A tryptophan on a β-strand, alongside a leucine and a phenylalanine, formed a hydrophobic patch on the Rho-binding antiterminator of a Saprospiraceae bacterium. Arginines and acidic residues surrounded it, and this mixed surface was the target for a nanobody.

Target sequence: MPDRTPYRPISCSFYDELELAALQQRLCLVHFRDEEGGELRVQSRIRQLLTRDGEEFLQLDTGEWVRLDRLIAIDDKRLEHYC

Starting nanobody: EVKLVESGGGLVQPGGSLRLSCAASGSSSDLLFLGWYRQTPGKQRDLVADIDPTGRPSYGDSVKGRFTISRDNTKNTVYLQMNSLKPEDTAVYYCYGSDWRMRTYWGQGTQVTVSS

In silico complex, binder last:
């Protein structure tokens, strides 16, 4: 059931920022696109990072998962500015 | 589509026990994680426990050692055994599911109240 775009890995340096935020349990403003293309901004910690079948995800405090190539920014750090 | 139906909530005295059940139906063979989150008014949902298809559990820090999650794959049902209940465990408990595409599903919630 291929209902989504192919995953494009994010830059390693942005991934490192996500790992640091998760380890610090830091409350972040997570800005991302939902599957319908709408933009969302959510205050949340990153509970975990998961790789599944070559795709990378983060989990919000509320249990929802975000595929990392749908991220726009974490706080003021924008994905497009990393490589 | 996955549907999650909870049961087993209610009122219990401090130190008591309660068992929650959640039955998954529909395309439930697609589920990776099944479990429970809880929410008190004015706060975000917090992890209580979840369990993967092989039976490996994960627990929130505040419930470790008191709660036990288990999964019956033949019935597509997840159970939460809650022992040594405290007033701070009072919350709405939501059944939670995550599929292999990392979509999330929620039950309607069941109230658990721990009070003298």
């Amino acid at each position: 059931m291929p209902d989504r775009t192919p995953y494009r890995p994010i830059s390693c340096s942005f991934y490192d920022e996500l790992e640091l935020a998760a380890l610090q349990q830091r409350l972040c403003l997570v800005h991302f696109r939902d599957e319908e293309g709408g933009e969302l901004r959510v205050q949340s910690r990153i509970r975990q990072l998961l790789t599944r079948d070559g795709e990378e995800f983060l989990q919000l405090d509320t249990g929802e998962w975000v595929r990392l190539d749908r991220l726009i920014a974490i706080d003021d750090k924008r994905l497009e500015h990393y490589c | 589509e996955v549907k999650l139906v909870e049961s087993g909530g209610g009122l219990v005295q401090p130190g008591g026990s309660l068992r929650l059940s959640c039955a998954a139906s529909g395309s439930s063979s697609d589920l990776l994680f099944l479990g429970w989150y809880r929410q008190t008014p004015g706060k975000q949902r917090d992890l209580v426990a979840d369990i993967d298809p092989t039976g490996r559990p994960s627990y929130g820090d505040s419930v470790k050692g008191r709660f036990t999650i288990s999964r019956d794959n033949t019935k597509n049902t997840v159970y939460l055994q809650m022992n040594s209940l405290k007033p701070e465990d009072t919350a709405v408990y939501y059944c939670y599911g995550s599929d292999w595409r990392m979509r999330t599903y929620w039950g309607q919630g069941t109230q658990v109240t721990v009070s003298s």

All structures and outcomes here were computed, and no affinity was measured. Residues are numbered sequentially along each chain, without an antibody scheme.

In the starting model, the nanobody's Phe33 (CDR1) and Met102 (CDR3) lay against the target's Leu50 and Trp65, while framework residues covered target Thr62 and Gly63. Each variant was compared with its parent, the best design up to that point.

Tyr96Pro with Arg101Ser, both in CDR3, gave a poorer predicted binder, which could not be placed reliably on the target. Tyr96 had hydrogen-bonded to target Gln59, Trp65 and the Gly63 backbone, and Arg101 had rested against target Arg4. Proline cannot make those bonds and may distort a strand, but either mutation could have been responsible.

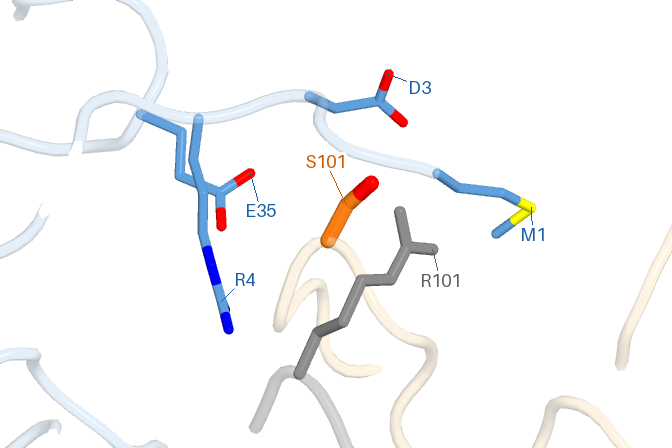
Arg101Ser, overlaid on the parent's pose near target Arg4 and Glu35, with the old side chain gray, the new one orange and target residues blue. Each close-up shows one of several predicted models, with close polar atoms joined by dashes; the text counts only contacts that most of the models share.

Arg101Tyr raised predicted affinity greatly. The tyrosine kept the backbone hydrogen bond and packing with target Arg4 and also reached Met1, while framework Arg45 gained a salt bridge to target Glu64. A neutral aromatic ring probably suited Arg4 better than another positive charge did. This variant became the parent.

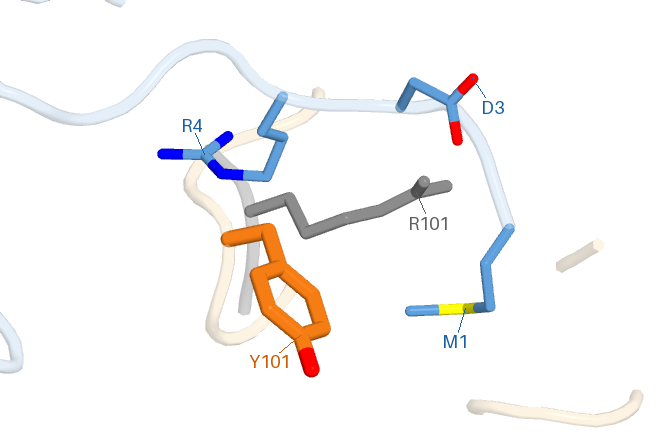
Arg101Tyr beside target Met1, Asp3 and Arg4.

Tyr96His with Thr104Asn, in CDR3, was computed to be favorable, and both were kept. His96 held the hydrogen bond to the target's Gly63 backbone but gave up those to Gln59 and Trp65. Asn104 still bonded to target Glu64, and added packing against Trp65 and a hydrogen bond to its backbone. That closer fit may have outweighed the lost bonds.

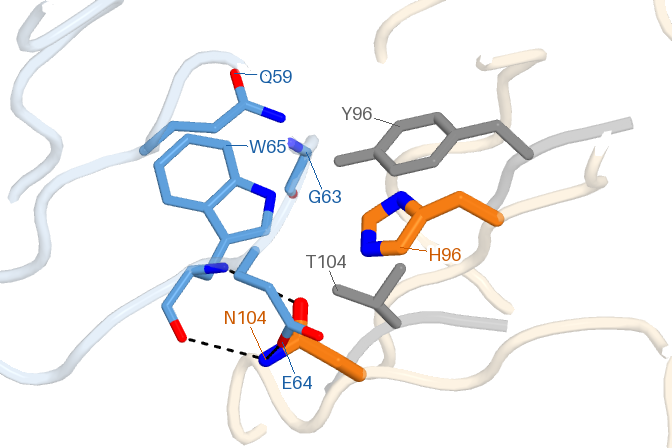
Tyr96His and Thr104Asn with target Gln59, Gly63, Glu64 and Trp65.

With Leu32Lys in CDR1 and Tyr101His, predicted affinity fell sharply. Leu32 had packed against target Arg52, and lysine put a like charge there, probably causing repulsion. His101 made a backbone hydrogen bond to target Arg4 but lacked the tyrosine's packing, and the nanobody's Phe33 lost touch with target Leu50.

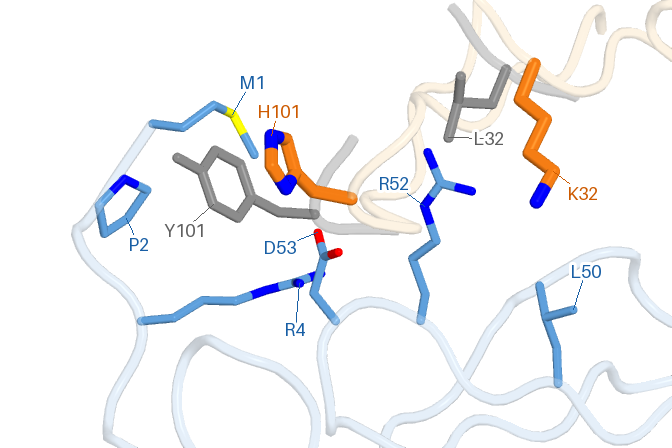
Leu32Lys and Tyr101His near target Met1, Arg4, Leu50 and Arg52.

Tyr101Asn with Met102Arg gave a far poorer predicted binder, with no dependable bound arrangement. Met102 had nestled among target Leu50, Arg52, Phe57 and Trp65, a largely nonpolar spot with a positive edge that would be expected to disfavor arginine. Asparagine also removed the ring that had lain against target Arg4.

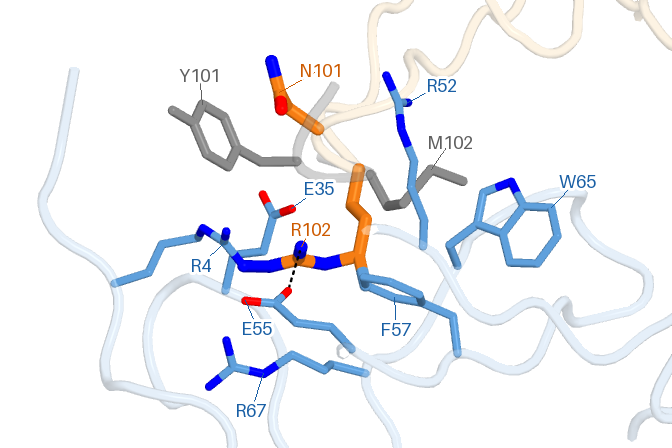
Tyr101Asn and Met102Arg with target Arg4, Arg52, Phe57 and Trp65.

Tyr101Val with Met102Phe was predicted to impair binding severely. Val101 touched target Arg4 but not Met1. Phe102 met the same target residues as methionine, yet the nanobody's Asn104 no longer packed against target Trp65. A rigid ring at 102 may have crowded the patch, or valine may have been too small at 101.

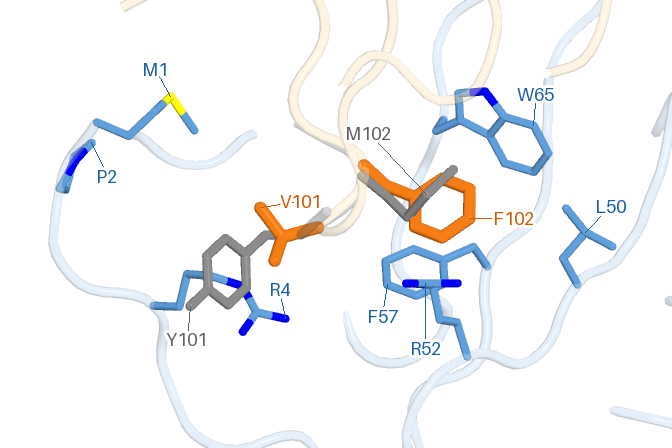
Tyr101Val and Met102Phe near target Arg4, Leu50, Phe57 and Trp65.

Phe33Met lowered predicted affinity. Phenylalanine had lain across target Leu50 and Trp65, whereas the flexible methionine settled against nothing on the target. Hydrophobicity alone seemed insufficient at this position.

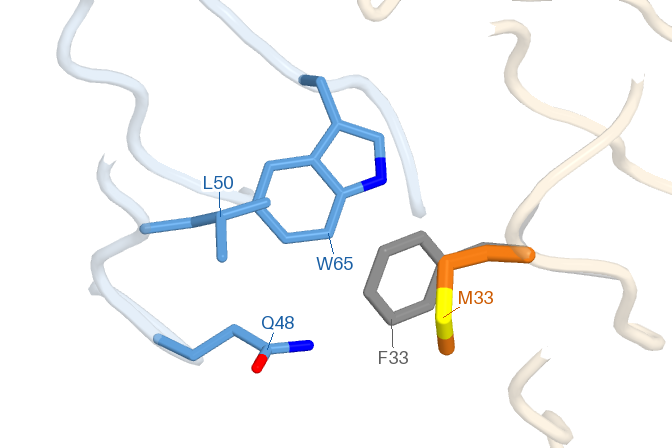
Phe33Met beside target Gln48, Leu50 and Trp65.

Phe33Leu with Tyr101Pro was computed to be highly unfavorable, and the complex could not be modelled with confidence. The pair removed the rings that had met target Leu50 and Trp65 on one side and Met1 and Arg4 on the other. Proline may also have reshaped CDR3.

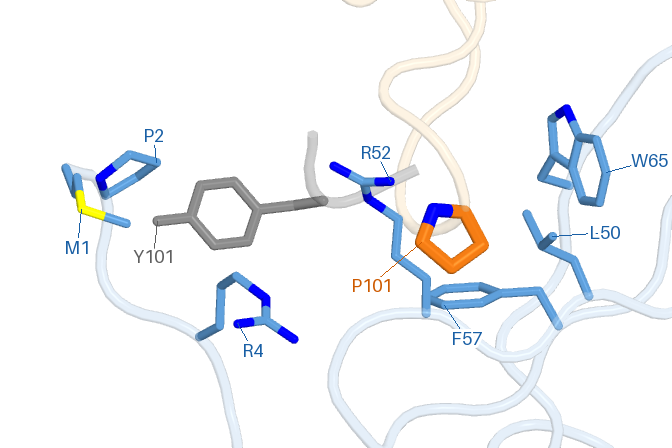
Tyr101Pro, superimposed on the parent's pose, near target Met1, Pro2 and Arg4.

His96Ile made a poorer predicted binder. Isoleucine packed against target Gly63 and Glu64 but could not replace histidine's hydrogen bond to the Gly63 backbone. Framework Tyr37 also lost its bonds to target Arg47 and Gln59. New contacts from the nanobody's Leu47 and Ser58 apparently did not compensate.

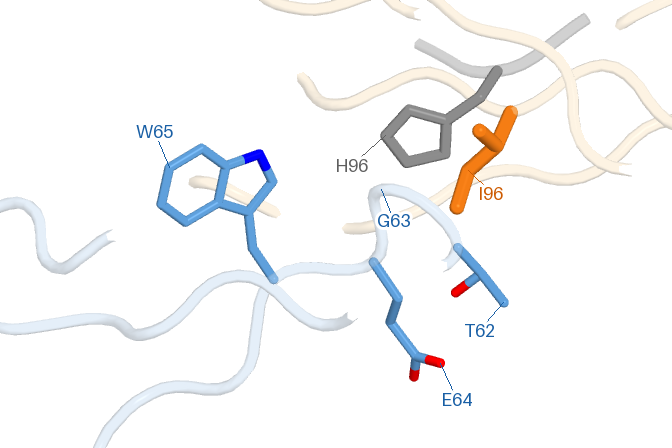
His96Ile with target Thr62, Gly63, Glu64 and Trp65.

For Phe33Leu alone, predicted affinity was much lower. Leucine still touched target Trp65 but no longer Leu50, and the nanobody's Met102 lost contact with target Arg52. A broad ring probably covered the patch better, although the contacts did not explain why leucine fared worse than methionine.

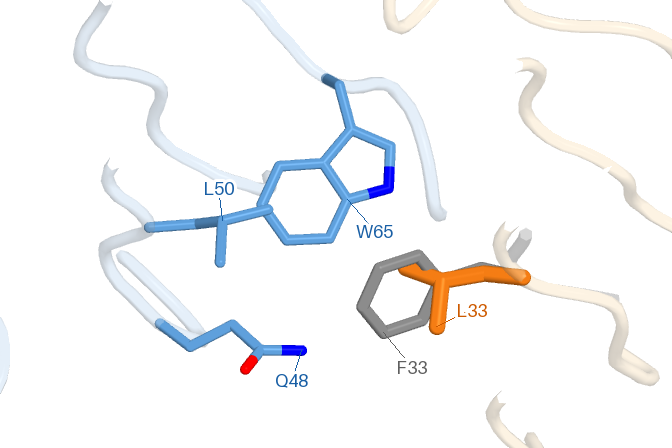
Phe33Leu next to target Gln48, Leu50 and Trp65.

Trp100Glu, in CDR3, was predicted to improve binding and was carried forward. Glutamate preserved the backbone hydrogen bond to target Arg52 while giving up tryptophan's packing against it. No salt bridge appeared, so any benefit from the negative charge was presumably a looser attraction to this arginine.

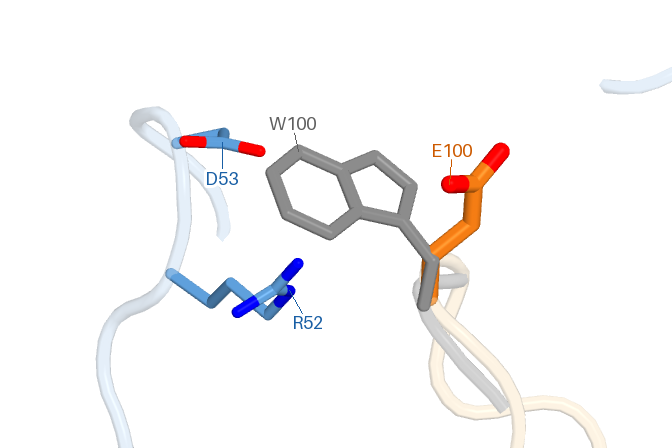
Trp100Glu near target Arg52 and Asp53.

Met102Ile with Arg103Lys left predicted affinity essentially unchanged, and the parent was retained. Isoleucine covered target Leu50, Phe57 and Trp65 as methionine had, and touched Arg52. Lys103 only grazed target Glu35, against which arginine had packed. Around target Glu64, the nanobody traded a salt bridge for hydrogen bonds, so gains and losses may have cancelled.

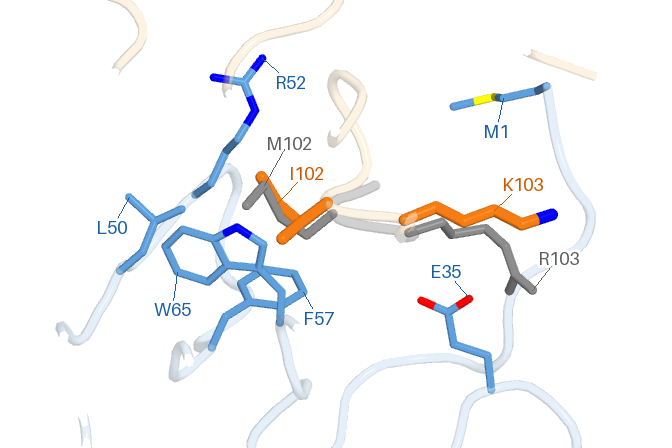
Met102Ile and Arg103Lys with target Glu35, Leu50, Phe57 and Trp65.

Leu32Val with Phe33Tyr was computed to be about neutral and was not adopted. Valine took over leucine's packing against target Arg52, and tyrosine stayed on Trp65 while losing Leu50. Keeping one side chain aliphatic and the other aromatic seemed tolerable in this pairing.

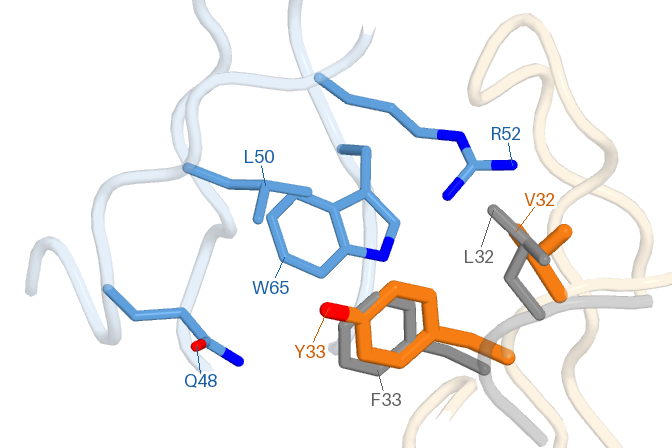
Leu32Val and Phe33Tyr near target Leu50, Arg52 and Trp65.

Predicted affinity fell with Glu100Arg and Tyr101Thr. The backbone hydrogen bond from position 100 to target Arg52 survived, as did packing from 101 against Arg4, but the nanobody's Arg103 left target Glu35. A positive charge near Arg52 and a smaller surface against Arg4 were both plausible costs.

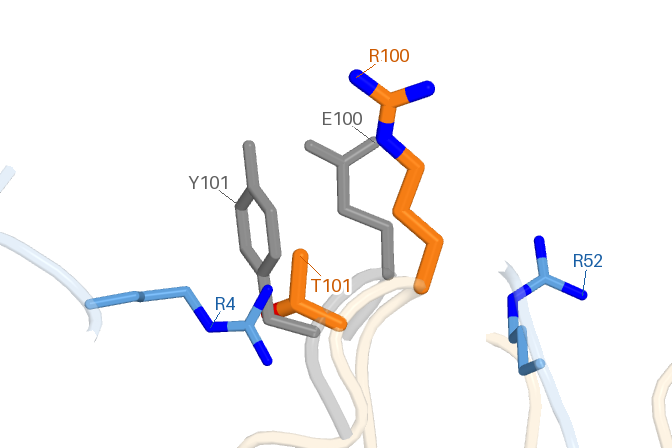
Glu100Arg and Tyr101Thr with target Arg4 and Arg52.

Glu100Tyr with Asn104Phe was a much poorer predicted binder, and its placement on the target was uncertain. Tyrosine removed the negative charge near target Arg52. Phenylalanine put a bulky ring, unable to hydrogen-bond, where asparagine had fitted against target Glu64 and Trp65. Their separate effects were unknown.

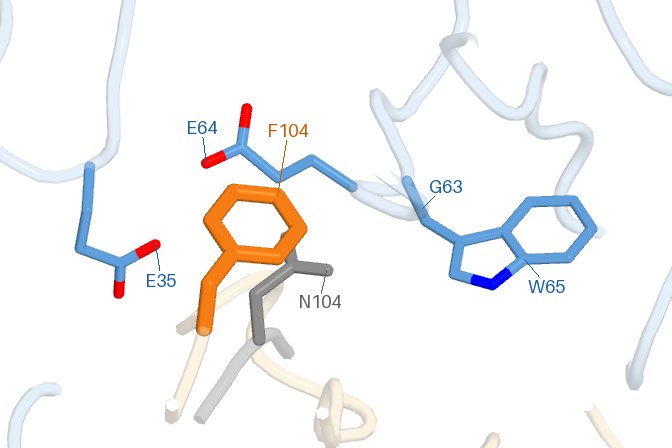
Asn104Phe beside target Glu35, Glu64 and Trp65.

Ser98Ala with Tyr101Trp, in CDR3, raised predicted affinity, and the pair entered the parent. The contacts hardly changed: position 98 still only brushed target Trp65, and 101 still leaned on Arg4. The larger indole may have offered the arginine more surface, but neither mutation was tested alone.

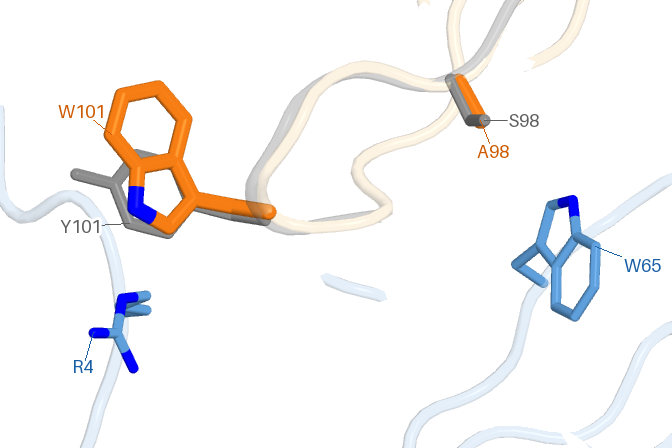
Ser98Ala and Tyr101Trp with target Arg4 and Trp65.

Asn104Lys was predicted to impair binding greatly and yielded no trustworthy model of the complex. Asparagine had packed against target Glu64 and Trp65 and bonded to the Trp65 backbone. Although target Glu35 and Glu64 might seem to invite a lysine, the short amide's fit apparently mattered more than charge.

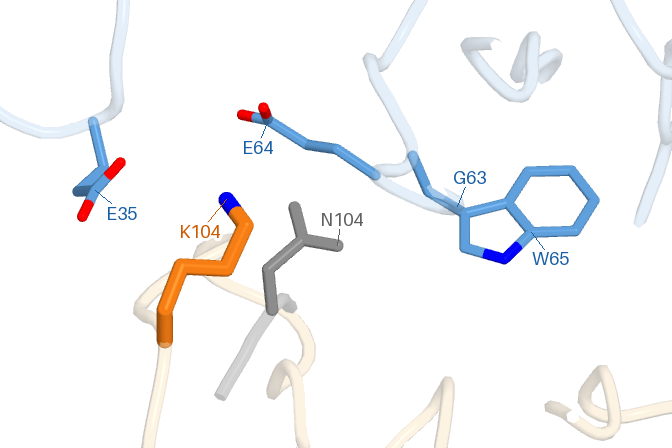
Asn104Lys near target Glu35, Glu64 and Trp65.

The reversion His96Tyr was computed to be unfavorable. Tyrosine kept the contacts with target Gly63 and added a hydrogen bond to Trp65, but the nanobody's Asn104 lost its packing on that tryptophan. The larger ring may have disturbed its neighbor's fit, showing that an extra hydrogen bond need not help.

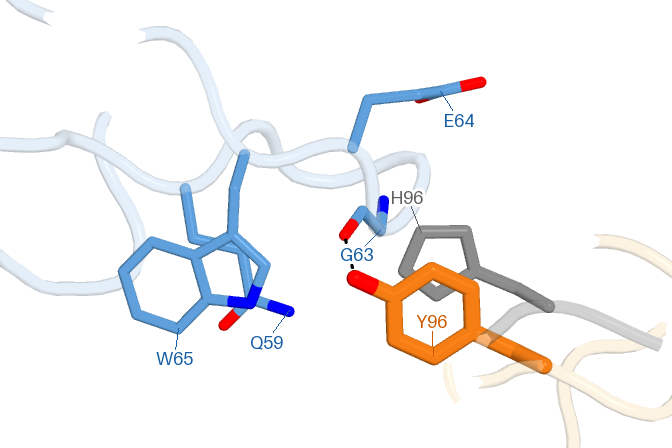
His96Tyr with target Gln59, Gly63, Glu64 and Trp65.

When Phe33Tyr accompanied His96Tyr, predicted affinity dropped steeply. Tyr96 again bonded to target Trp65 while Asn104 lost its packing there. In addition, Tyr33 missed target Leu50 and framework Trp106 left target Gly63. Since His96Tyr alone had cost less, the hydroxyl at 33 appeared harmful in this background.

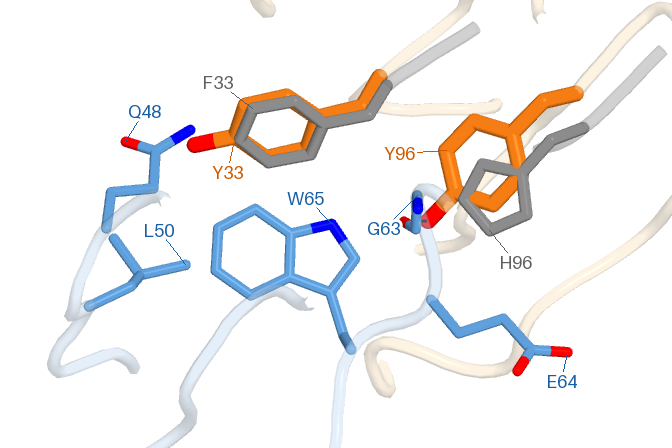
Phe33Tyr and His96Tyr near target Leu50, Gly63 and Trp65.

The best design overall was the parent established by Ser98Ala and Tyr101Trp. Relative to the start, it carried Tyr96His, Ser98Ala, Trp100Glu, Arg101Trp and Thr104Asn, all in CDR3. It was a far better predicted binder, with a confidently modelled interface.

Final nanobody: EVKLVESGGGLVQPGGSLRLSCAASGSSSDLLFLGWYRQTPGKQRDLVADIDPTGRPSYGDSVKGRFTISRDNTKNTVYLQMNSLKPEDTAVYYCHGADEWMRNYWGQGTQVTVSS

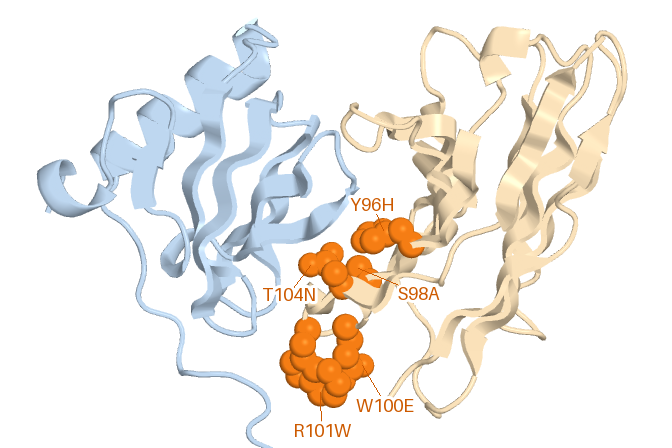
The whole final complex, with the target pale blue, the nanobody pale orange and the side chains that differ from the start as orange spheres.

The predictions favored covering the target's Leu50, Phe57 and Trp65 with phenylalanine at nanobody position 33 and methionine at 102, where isoleucine was tolerated in one pairing. Along target Gly63 to Trp65, they favored compact hydrogen-bonding side chains, histidine at 96 and asparagine at 104. Target Arg4 was best met by a large aromatic at 101, and Arg52 by an aliphatic residue at 32 and glutamate at 100. The unmutated framework residues Tyr37, Gln44, Arg45, Leu47 and Trp106, with Asp50 of CDR2, completed the interface around target Arg47 and Gln59 to Glu64.

The predictions argued against leucine or methionine at 33, isoleucine or tyrosine at 96, and lysine at 104. They also disfavored arginine at 101 and, on the evidence of paired mutations only, smaller residues at 101, phenylalanine at 102 or 104, and positive charges facing target Arg52.